The binder, an 88-residue minibinder, covered a mixed surface of strands, helices and loops on a GreA/GreB transcription elongation factor C-terminal domain-containing protein from Planctomycetota. All complexes described here were modeled, and all binding outcomes were predicted rather than measured.

Target sequence: MIKCANKPSVIKRPPILSEMDYYRLLSTIQHEKQRGTTSRRRLSRFRHLLKDVHMYPIRWFPVDVVSMNSVFELTVSGDALYIVRLVYPHEANFKERKLSVLSSLGMRLFGRRTGDSLRCGQLRIGKILYQPELYDQFDL

Starting binder sequence: MSEAEEAREFLEGLSDEELLKAWNKFMEAFFYFSEDEFKVNAEEARKFLARLSDKELVTLYAFYVVLMRDDDDDDDDDDDDDDDDDFN

The two are predicted to dock like this:
Amino acid sequence: MIKCANKPSVIKRPPILSEMDYYRLLSTIQHEKQRGTTSRRRLSRFRHLLKDVHMYPIRWFPVDVVSMNSVFELTVSGDALYIVRLVYPHEANFKERKLSVLSSLGMRLFGRRTGDSLRCGQLRIGKILYQPELYDQFDL
Amino acid sequence: MSEAEEAREFLEGLSDEELLKAWNKFMEAFFYFSEDEFKVNAEEARKFLARLSDKELVTLYAFYVVLMRDDDDDDDDDDDDDDDDDFN
Repeated sequence: MIKCANKPSVIKRPPILSEMDYYRLLSTIQHEKQRGTTSRRRLSRFRHLLKDVHMYPIRWFPVDVVSMNSVFELTVSGDALYIVRLVYPHEANFKERKLSVLSSLGMRLFGRRTGDSLRCGQLRIGKILYQPELYDQFDL
Repeated sequence: MSEAEEAREFLEGLSDEELLKAWNKFMEAFFYFSEDEFKVNAEEARKFLARLSDKELVTLYAFYVVLMRDDDDDDDDDDDDDDDDDFN
């Protein structure tokens, strides 16, 4: 069994999200339960994550957070850089690099910030290229 | 040899059993499973891989390397398996 050489220096913090996305995600969990399209364990785990979140009003939302529908850079294995979008489950598409928030990887990236690393540094969040909270859909 | 040729040779070299294990891990990490989703057989998984462009294949392989590593720290940190039924 191979473990990280050092404990991650990053203390786990509550995910950051907007109030709007919080309620949308609660609704998503309920719909997925009714449809039976996602395992109960995954839904329970995601619901647990939502119990301890740091909510911001959209006006004051931090610019460096992976939010729902945001587009961001993800560095893999320290070298390769990919552009990924975090999406609701029905929109997931590998070829378009649309990652479901209910996936194991998506749940770990959700609400994290630029510079955060995951899986012992094998994944690192880079620049947030698009964030719905930053761009007023009426001003673009 | 290009990165895409390396990735393709590696993935095509997997046995059906190894491929399905990798496929299930990838589907869990990027998408999600539900009890209503059908698992693919190895032929369907190979068909999906064959339709990827070189760029898409390199991307998938990079994530495969990260996702298929036996990284206990990520799993241990999040492995509580709490039920949201009658258990707290």

Initially, the binder's second helix lay against target Ala92–Phe94, Arg97–Ser100 and Ser103–Leu105, and its fourth helix reached target Tyr82, Phe94, Lys95 and Leu123. An aspartate-rich tail followed. Each step was compared with the reference, the best design up to that point.

## Step 1: Binder positions 26 and 84

The bottom line on Phe26→Tyr with Asp84→Met was poorer predicted binding. Phe26, in the second helix, had rested against target Phe94, while Asp84 in the tail had only grazed target Arg40 and Ser44. The variant could not be placed on the target with confidence, so its contacts offered no explanation. Both changes were discarded.

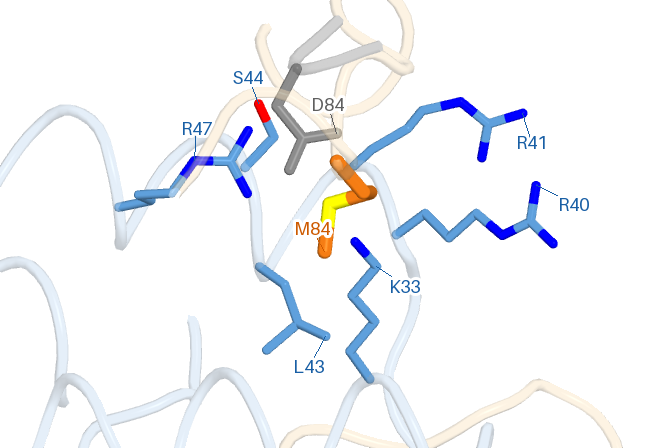
Asp84→Met is shown near target Arg40, Ser44 and Arg47, with the old side chain in gray, the new one in orange and target residues in blue. In every panel, a dashed line is a polar contact in that particular model; only those that persist from model to model count as bonds in the text.

## Step 2: Binder positions 36, 77 and 81

Introducing Asp36→Glu, Asp77→Val and Asp81→Asn left predicted affinity about the same. None of these loop and tail aspartates had held a persistent contact. Glu36 now brushed target Thr37, Val77 met target Arg45, and Asn81 remained free. These peripheral contacts apparently added little, and the reference stood.

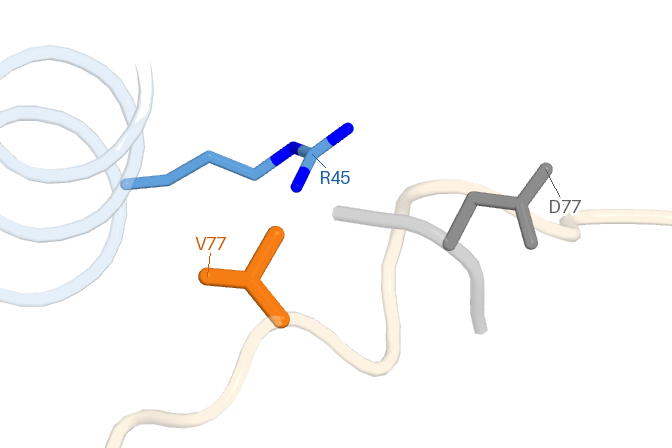
Asp77→Val is shown beside target Arg45, with the old binder superimposed on the new pose.

## Step 3: Binder positions 31, 62 and 85

In the model, binding after Phe31→Trp, Ala62→Lys and Asp85→Glu moved neither clearly up nor down. In the second helix, Trp31 formed a hydrogen bond to the backbone of target Ala92 but lost the phenylalanine's contact with target Phe94. Binder Phe30 also lost target Arg97 and Lys98. Lys62, in the fourth helix, reached target Ala80 as well as Tyr82, and Glu85 skimmed target Arg47. Gains and losses may have canceled, and nothing was kept.

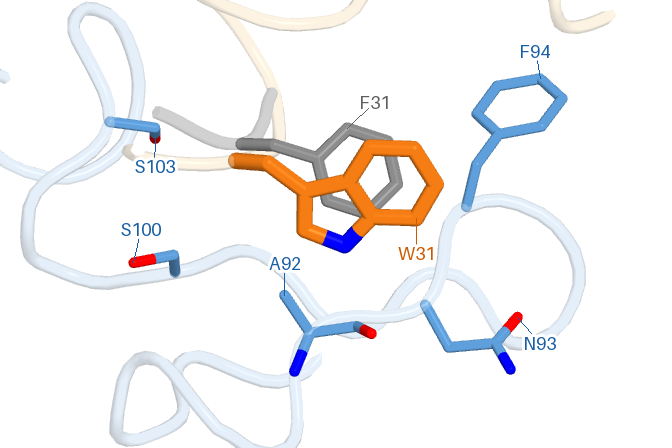
Phe31→Trp is shown with target Ala92, Asn93 and Phe94.

## Step 4: Binder positions 30 and 56

The variant with Phe30→Trp and Glu56→Asp was predicted to bind more tightly than the reference. Phe30 had lain against target Phe94 and Arg97–Leu99, with a backbone hydrogen bond to Ser100. Tryptophan preserved these contacts, extended to target Val84 and Leu105, and formed a hydrogen bond to the backbone of target Lys98. Its larger ring, which carries an NH donor, appeared to suit a site combining nonpolar side chains with exposed backbone.

In the fourth helix, Glu56 had touched target Lys95, whereas the shorter Asp56 formed a salt bridge with target Arg97. Binder Thr59 also gained a hydrogen bond to that arginine. Either change could have produced the gain, and both entered the reference.

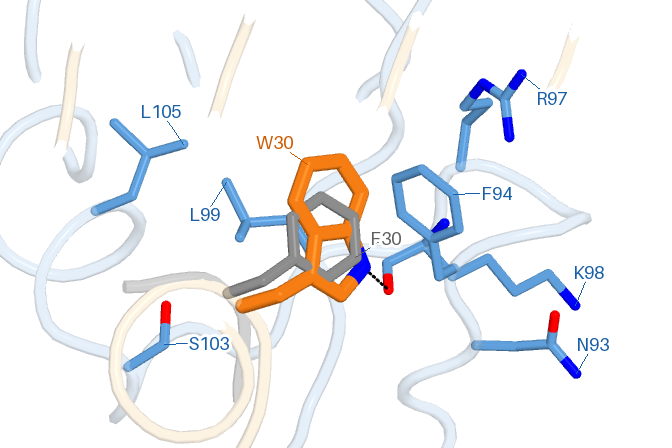
Phe30→Trp is shown among target Phe94, Arg97, Lys98, Leu99 and Leu105.

## Step 5: Binder position 31

The Phe31→Tyr variant was a better predicted binder of the target than the reference. Tyrosine retained the ring contacts with target Ala92, Asn93 and Phe94 and added a hydrogen bond to the Phe94 backbone. The likely advantage was a hydroxyl that found a partner without displacing the ring, whereas tryptophan had given up Phe94. This single change was carried forward.

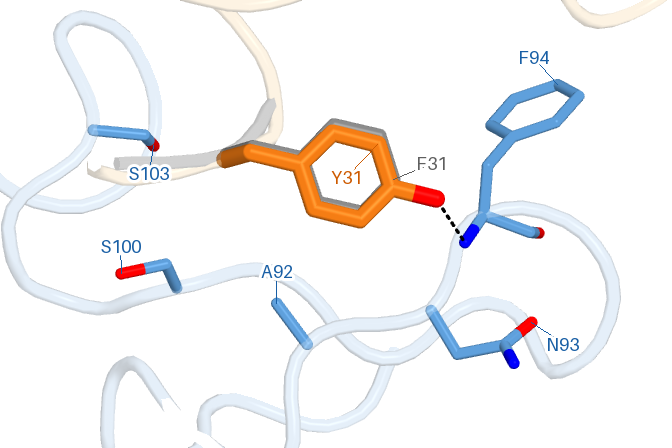
Phe31→Tyr is shown with target Ala92, Asn93 and Phe94.

## Step 6: Binder position 29

The net result of Ala29→Val was essentially unaffected predicted binding. Both residues used their backbone to form hydrogen bonds with target Ser103 and Leu105, which probably explained why the extra side-chain bulk mattered little. New tail contacts with target Arg108 and Arg119 brought no evident benefit. Alanine stayed.

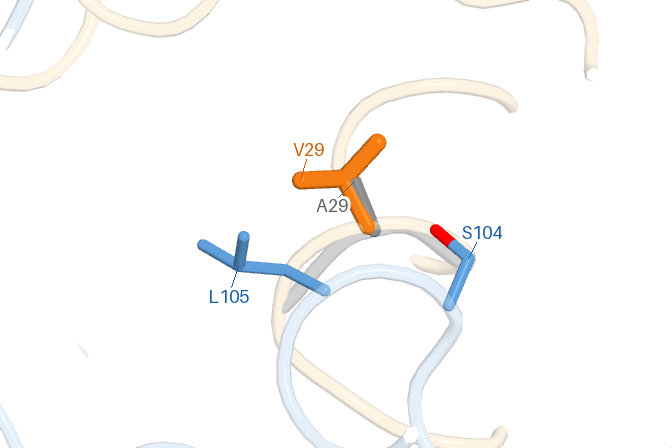
Ala29→Val is shown beside target Ser104 and Leu105.

## Step 7: Binder positions 30 and 32

Introducing Trp30→Tyr and Tyr32→Gly lowered predicted affinity. Tyr30 kept the hydrogen bonds to target Lys98 and Ser100 but no longer reached Val84, Arg97 or Leu105. In the adjoining binder loop, glycine left only glancing contacts where Tyr32 had lain against target Glu32, Arg42, Leu43 and Leu102. The smaller ring at position 30 plausibly filled its site less well, although the two changes were not separated. Neither was retained.

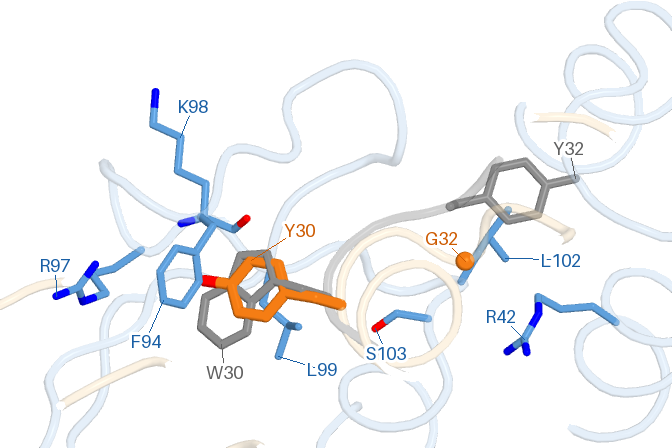
Trp30→Tyr and Tyr32→Gly are shown with target Arg42, Phe94, Arg97–Leu99 and Leu102.

## Step 8: Binder position 59

Modeled binding moved downward after Thr59→Leu. Leucine kept this fourth-helix position against target Tyr82, Phe94 and Arg97 and gained a backbone hydrogen bond to Tyr82. Lacking a hydroxyl, however, it lost the hydrogen bond to Arg97. Binder Leu60 also lost target Phe94, and binder Phe63 lost target Leu74 and Val76. In this setting the losses apparently outweighed the gains, and threonine remained.

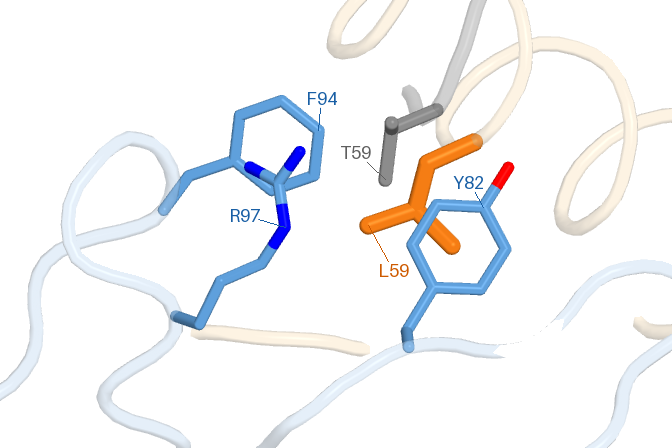
Thr59→Leu is shown with target Tyr82, Phe94 and Arg97.

## Step 9: Binder positions 56 and 73

With Asp56→Leu and Asp73→Ser, the binder was expected to bind more loosely than the reference. Leu56 touched target Phe94 and Lys95 but could not form the salt bridge to Arg97, and binder Thr59 lost its hold on that arginine too. In the tail, Ser73 lost a backbone hydrogen bond to target Arg108. The result was consistent with Arg97 favoring an acidic partner, though the tail change may have contributed. Both were dropped.

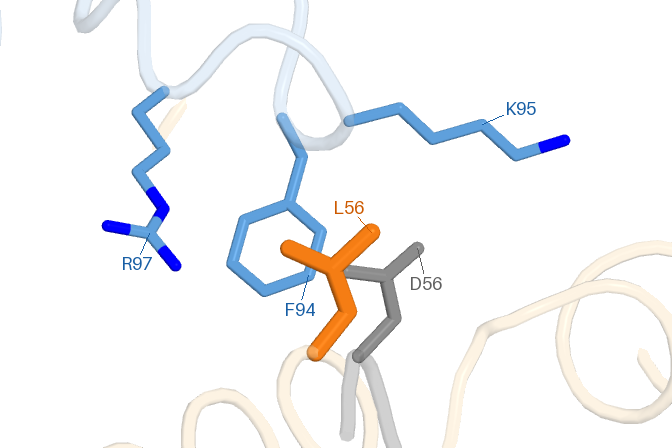
Asp56→Leu is shown near target Phe94, Lys95 and Arg97.

## Step 10: Binder positions 33 and 80

The variant carrying Phe33→His and Asp80→His was about as good a predicted binder as the reference. Loop residue 33 lost a faint contact with target Thr37, while tail residue 80 gained faint ones with target Ser44 and His48. Neither position seemed to bear much of the interface, and the reference was unchanged.

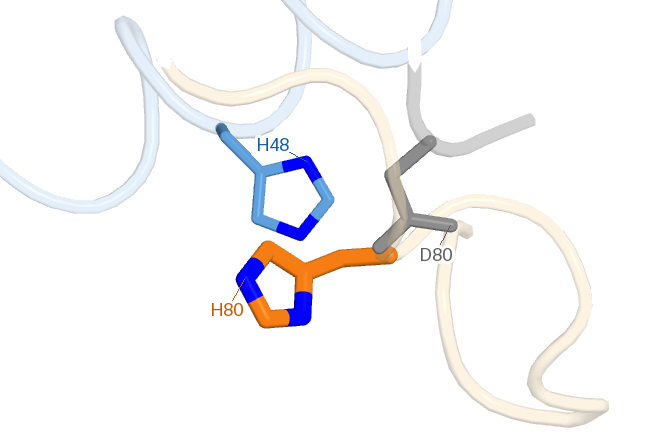
Asp80→His is shown near target His48, with the old binder overlaid on the new pose.

## Step 11: Binder positions 33 and 86

For Phe33→Ser with Asp86→Ser, the bottom line was no real difference in predicted binding. Ser33 formed a backbone hydrogen bond with target Ser39, and tail residue 86 had no lasting partner before or after. Position 33 again appeared not to need its phenyl ring, but the changes were not adopted.

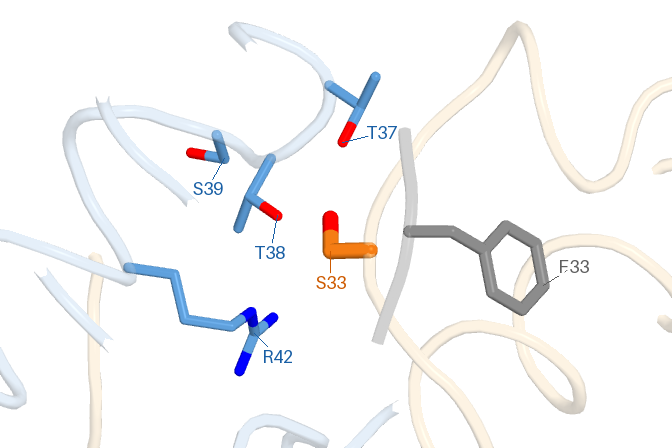
Phe33→Ser is shown beside target Thr37, Thr38, Ser39 and Arg42.

## Step 12: Binder positions 32 and 79

Introducing Tyr32→His and Asp79→Trp roughly maintained predicted affinity. His32 kept target Leu102 but exchanged the tyrosine's other partners for Thr38 and Pro89. In the tail, Trp79 traded a salt bridge with target Arg41 for contacts with Arg45 and His48. Both regions seemed able to settle into comparable alternative arrangements, and the reference stood.

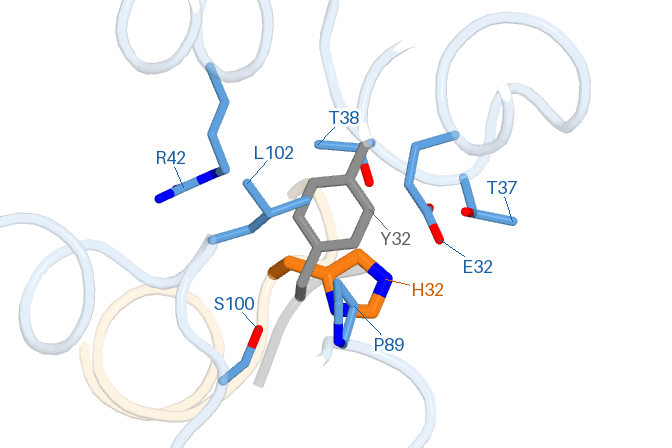
Tyr32→His is shown among target Glu32, Thr38, Arg42, Pro89 and Leu102.

## Step 13: Binder positions 32, 52 and 66

According to the model, binding moved upward after Tyr32→Gly, Leu52→Phe and Val66→Ile. The pose shifted, and Gly32 replaced the tyrosine's contacts with a backbone hydrogen bond to target Arg42. Just before the fourth helix, Leu52 had only grazed target Lys95, whereas Phe52 lay against both Phe94 and Lys95. Within that helix, Ile66 retained target Arg119, Gln122 and Leu123, reached Val76, and added a backbone hydrogen bond to Arg119.

The larger nonpolar side chains may have improved the fit, but no change was isolated. Glycine's presence here suggested that the loss in step 7 owed more to position 30. All three changes were carried forward.

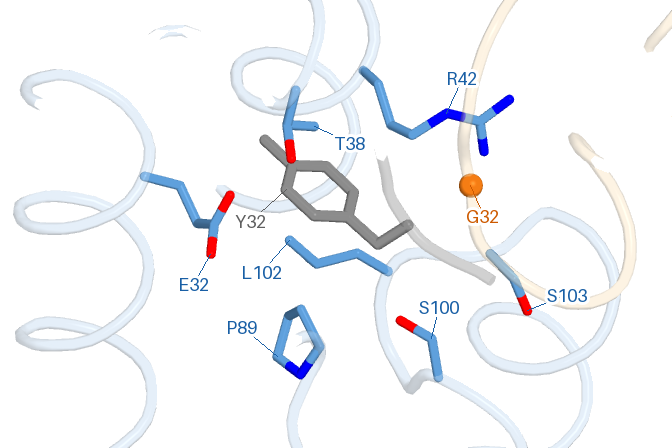
Tyr32→Gly is shown with target Glu32, Thr38, Arg42 and Leu102.

## Step 14: Binder positions 37 and 72

The variant with Glu37→Lys and Asp72→Ala was predicted to be on par with the reference. Loop residue 37 lost its hydrogen bond to the backbone of target Ser39 and now touched Gly36 and Thr37. Ala72 gave up a salt bridge with target Arg119. The pose shifted, and new contacts from binder Phe33 and Ser34 to target Thr37 and Ser39 may have compensated. Neither change was kept.

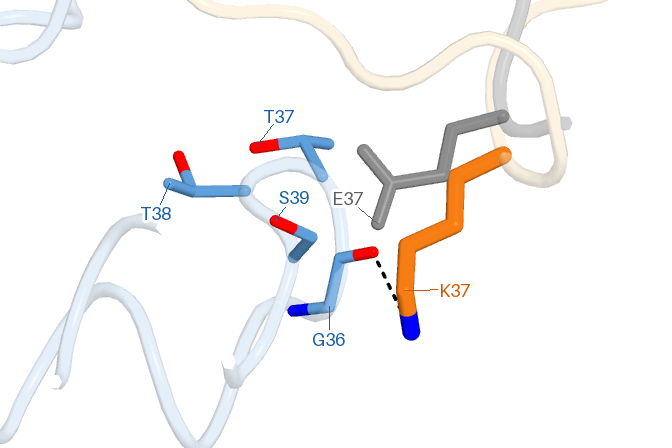
Glu37→Lys is shown beside target Gly36–Ser39.

## Step 15: Binder positions 29 and 67

Against this target, the Ala29→Val and Leu67→Phe variant was predicted to bind about as well as the reference. Val29 again preserved the backbone hydrogen bonds. In the fourth helix, Phe67 met target Leu105, Arg119 and Leu123, where leucine had only brushed Arg119. The contacts did not explain why this broader coverage brought no gain, and the reference was retained.

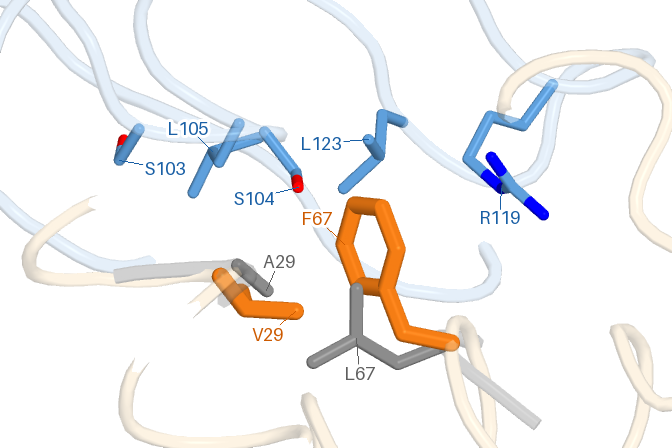
Ala29→Val and Leu67→Phe are shown with target Ser103–Leu105, Arg119 and Leu123.

## Step 16: Binder positions 28 and 32

The net effect of Glu28→Asp with Gly32→Tyr was poorer predicted binding. Asp28, in the second helix, added a salt bridge with target Arg42 and further hydrogen bonds to Ser104. Tyr32 lost glycine's backbone bond to Arg42 but regained broad side-chain contact and bonded to the target Ser39 backbone. The richer contacts did not account for the decline, and both changes were discarded.

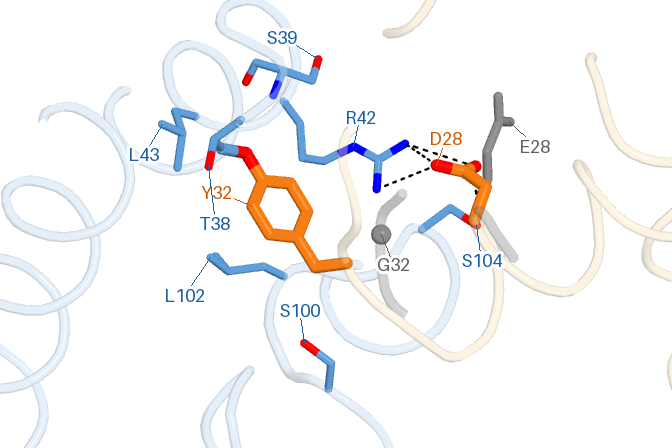
Gly32→Tyr and Glu28→Asp are shown with target Thr38, Ser39, Arg42, Leu102 and Ser104.

## Step 17: Binder positions 59 and 60

Introducing Thr59→Leu and Leu60→Phe raised predicted affinity. As in step 8, Leu59 exchanged the hydrogen bond to target Arg97 for a backbone bond to Tyr82. Phe60 only skimmed target Phe94, and binder Phe63 lost target Leu74, Val76 and Tyr82. Meanwhile, binder Arg51 gained a backbone hydrogen bond to target Lys95, and binder Asp56 met Phe94.

These contacts did not clearly explain the reversal from step 8. Leucine's effect may have depended on Phe60, on the changes from step 13, or on both. The pair was retained.

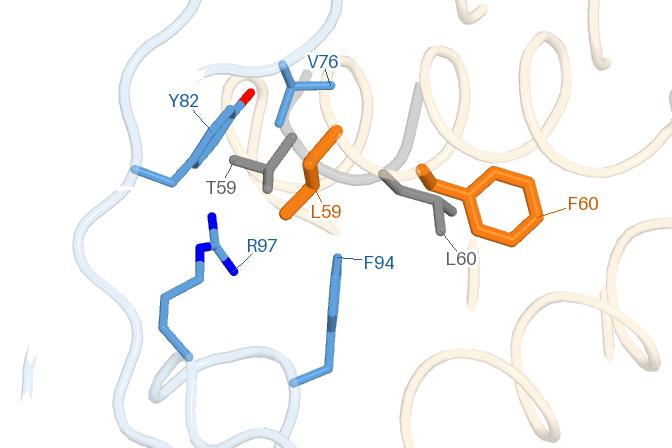
Thr59→Leu and Leu60→Phe are shown with target Val76, Tyr82, Phe94 and Arg97.

## The resulting design

The design from step 17 was the best overall, with a confidently modeled interface and far better predicted binding than the start. It carried Phe30→Trp, Phe31→Tyr, Tyr32→Gly, Leu52→Phe, Glu56→Asp, Thr59→Leu, Leu60→Phe and Val66→Ile.

Final binder sequence: MSEAEEAREFLEGLSDEELLKAWNKFMEAWYGFSEDEFKVNAEEARKFLARFSDKDLVLFYAFYVILMRDDDDDDDDDDDDDDDDDFN

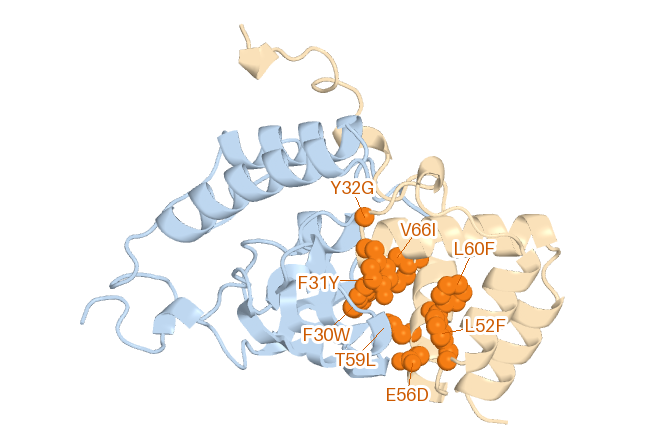
The whole final complex is shown with the target in pale blue, the binder in pale orange and side chains that differ from the start as orange spheres.

## What the predictions favored

The interface centered on target Phe94 and the Arg97–Ser100 strand. The predictions favored binder aromatics there that also formed hydrogen bonds to target backbone: tryptophan at 30 and tyrosine at 31, the latter being the only improvement traced to a single change. Binder Phe26 and Phe52 added nonpolar cover on Phe94, Asp56 paired with target Arg97, and Ile66 lay against target Leu123. Binder positions 28 and 29 held target Ser103–Leu105 through their backbone.

Glycine at binder position 32 and the Leu59–Phe60 pair were favored only in combination. The predictions argued against Leu59 alone in the earlier background and, less directly, against a smaller ring at 30, loss of the acid at 56, and the pairings of Tyr26 with Met84 and Asp28 with Tyr32. Extra contacts from the acidic tail or binder loop positions 33–37 brought no predicted gain.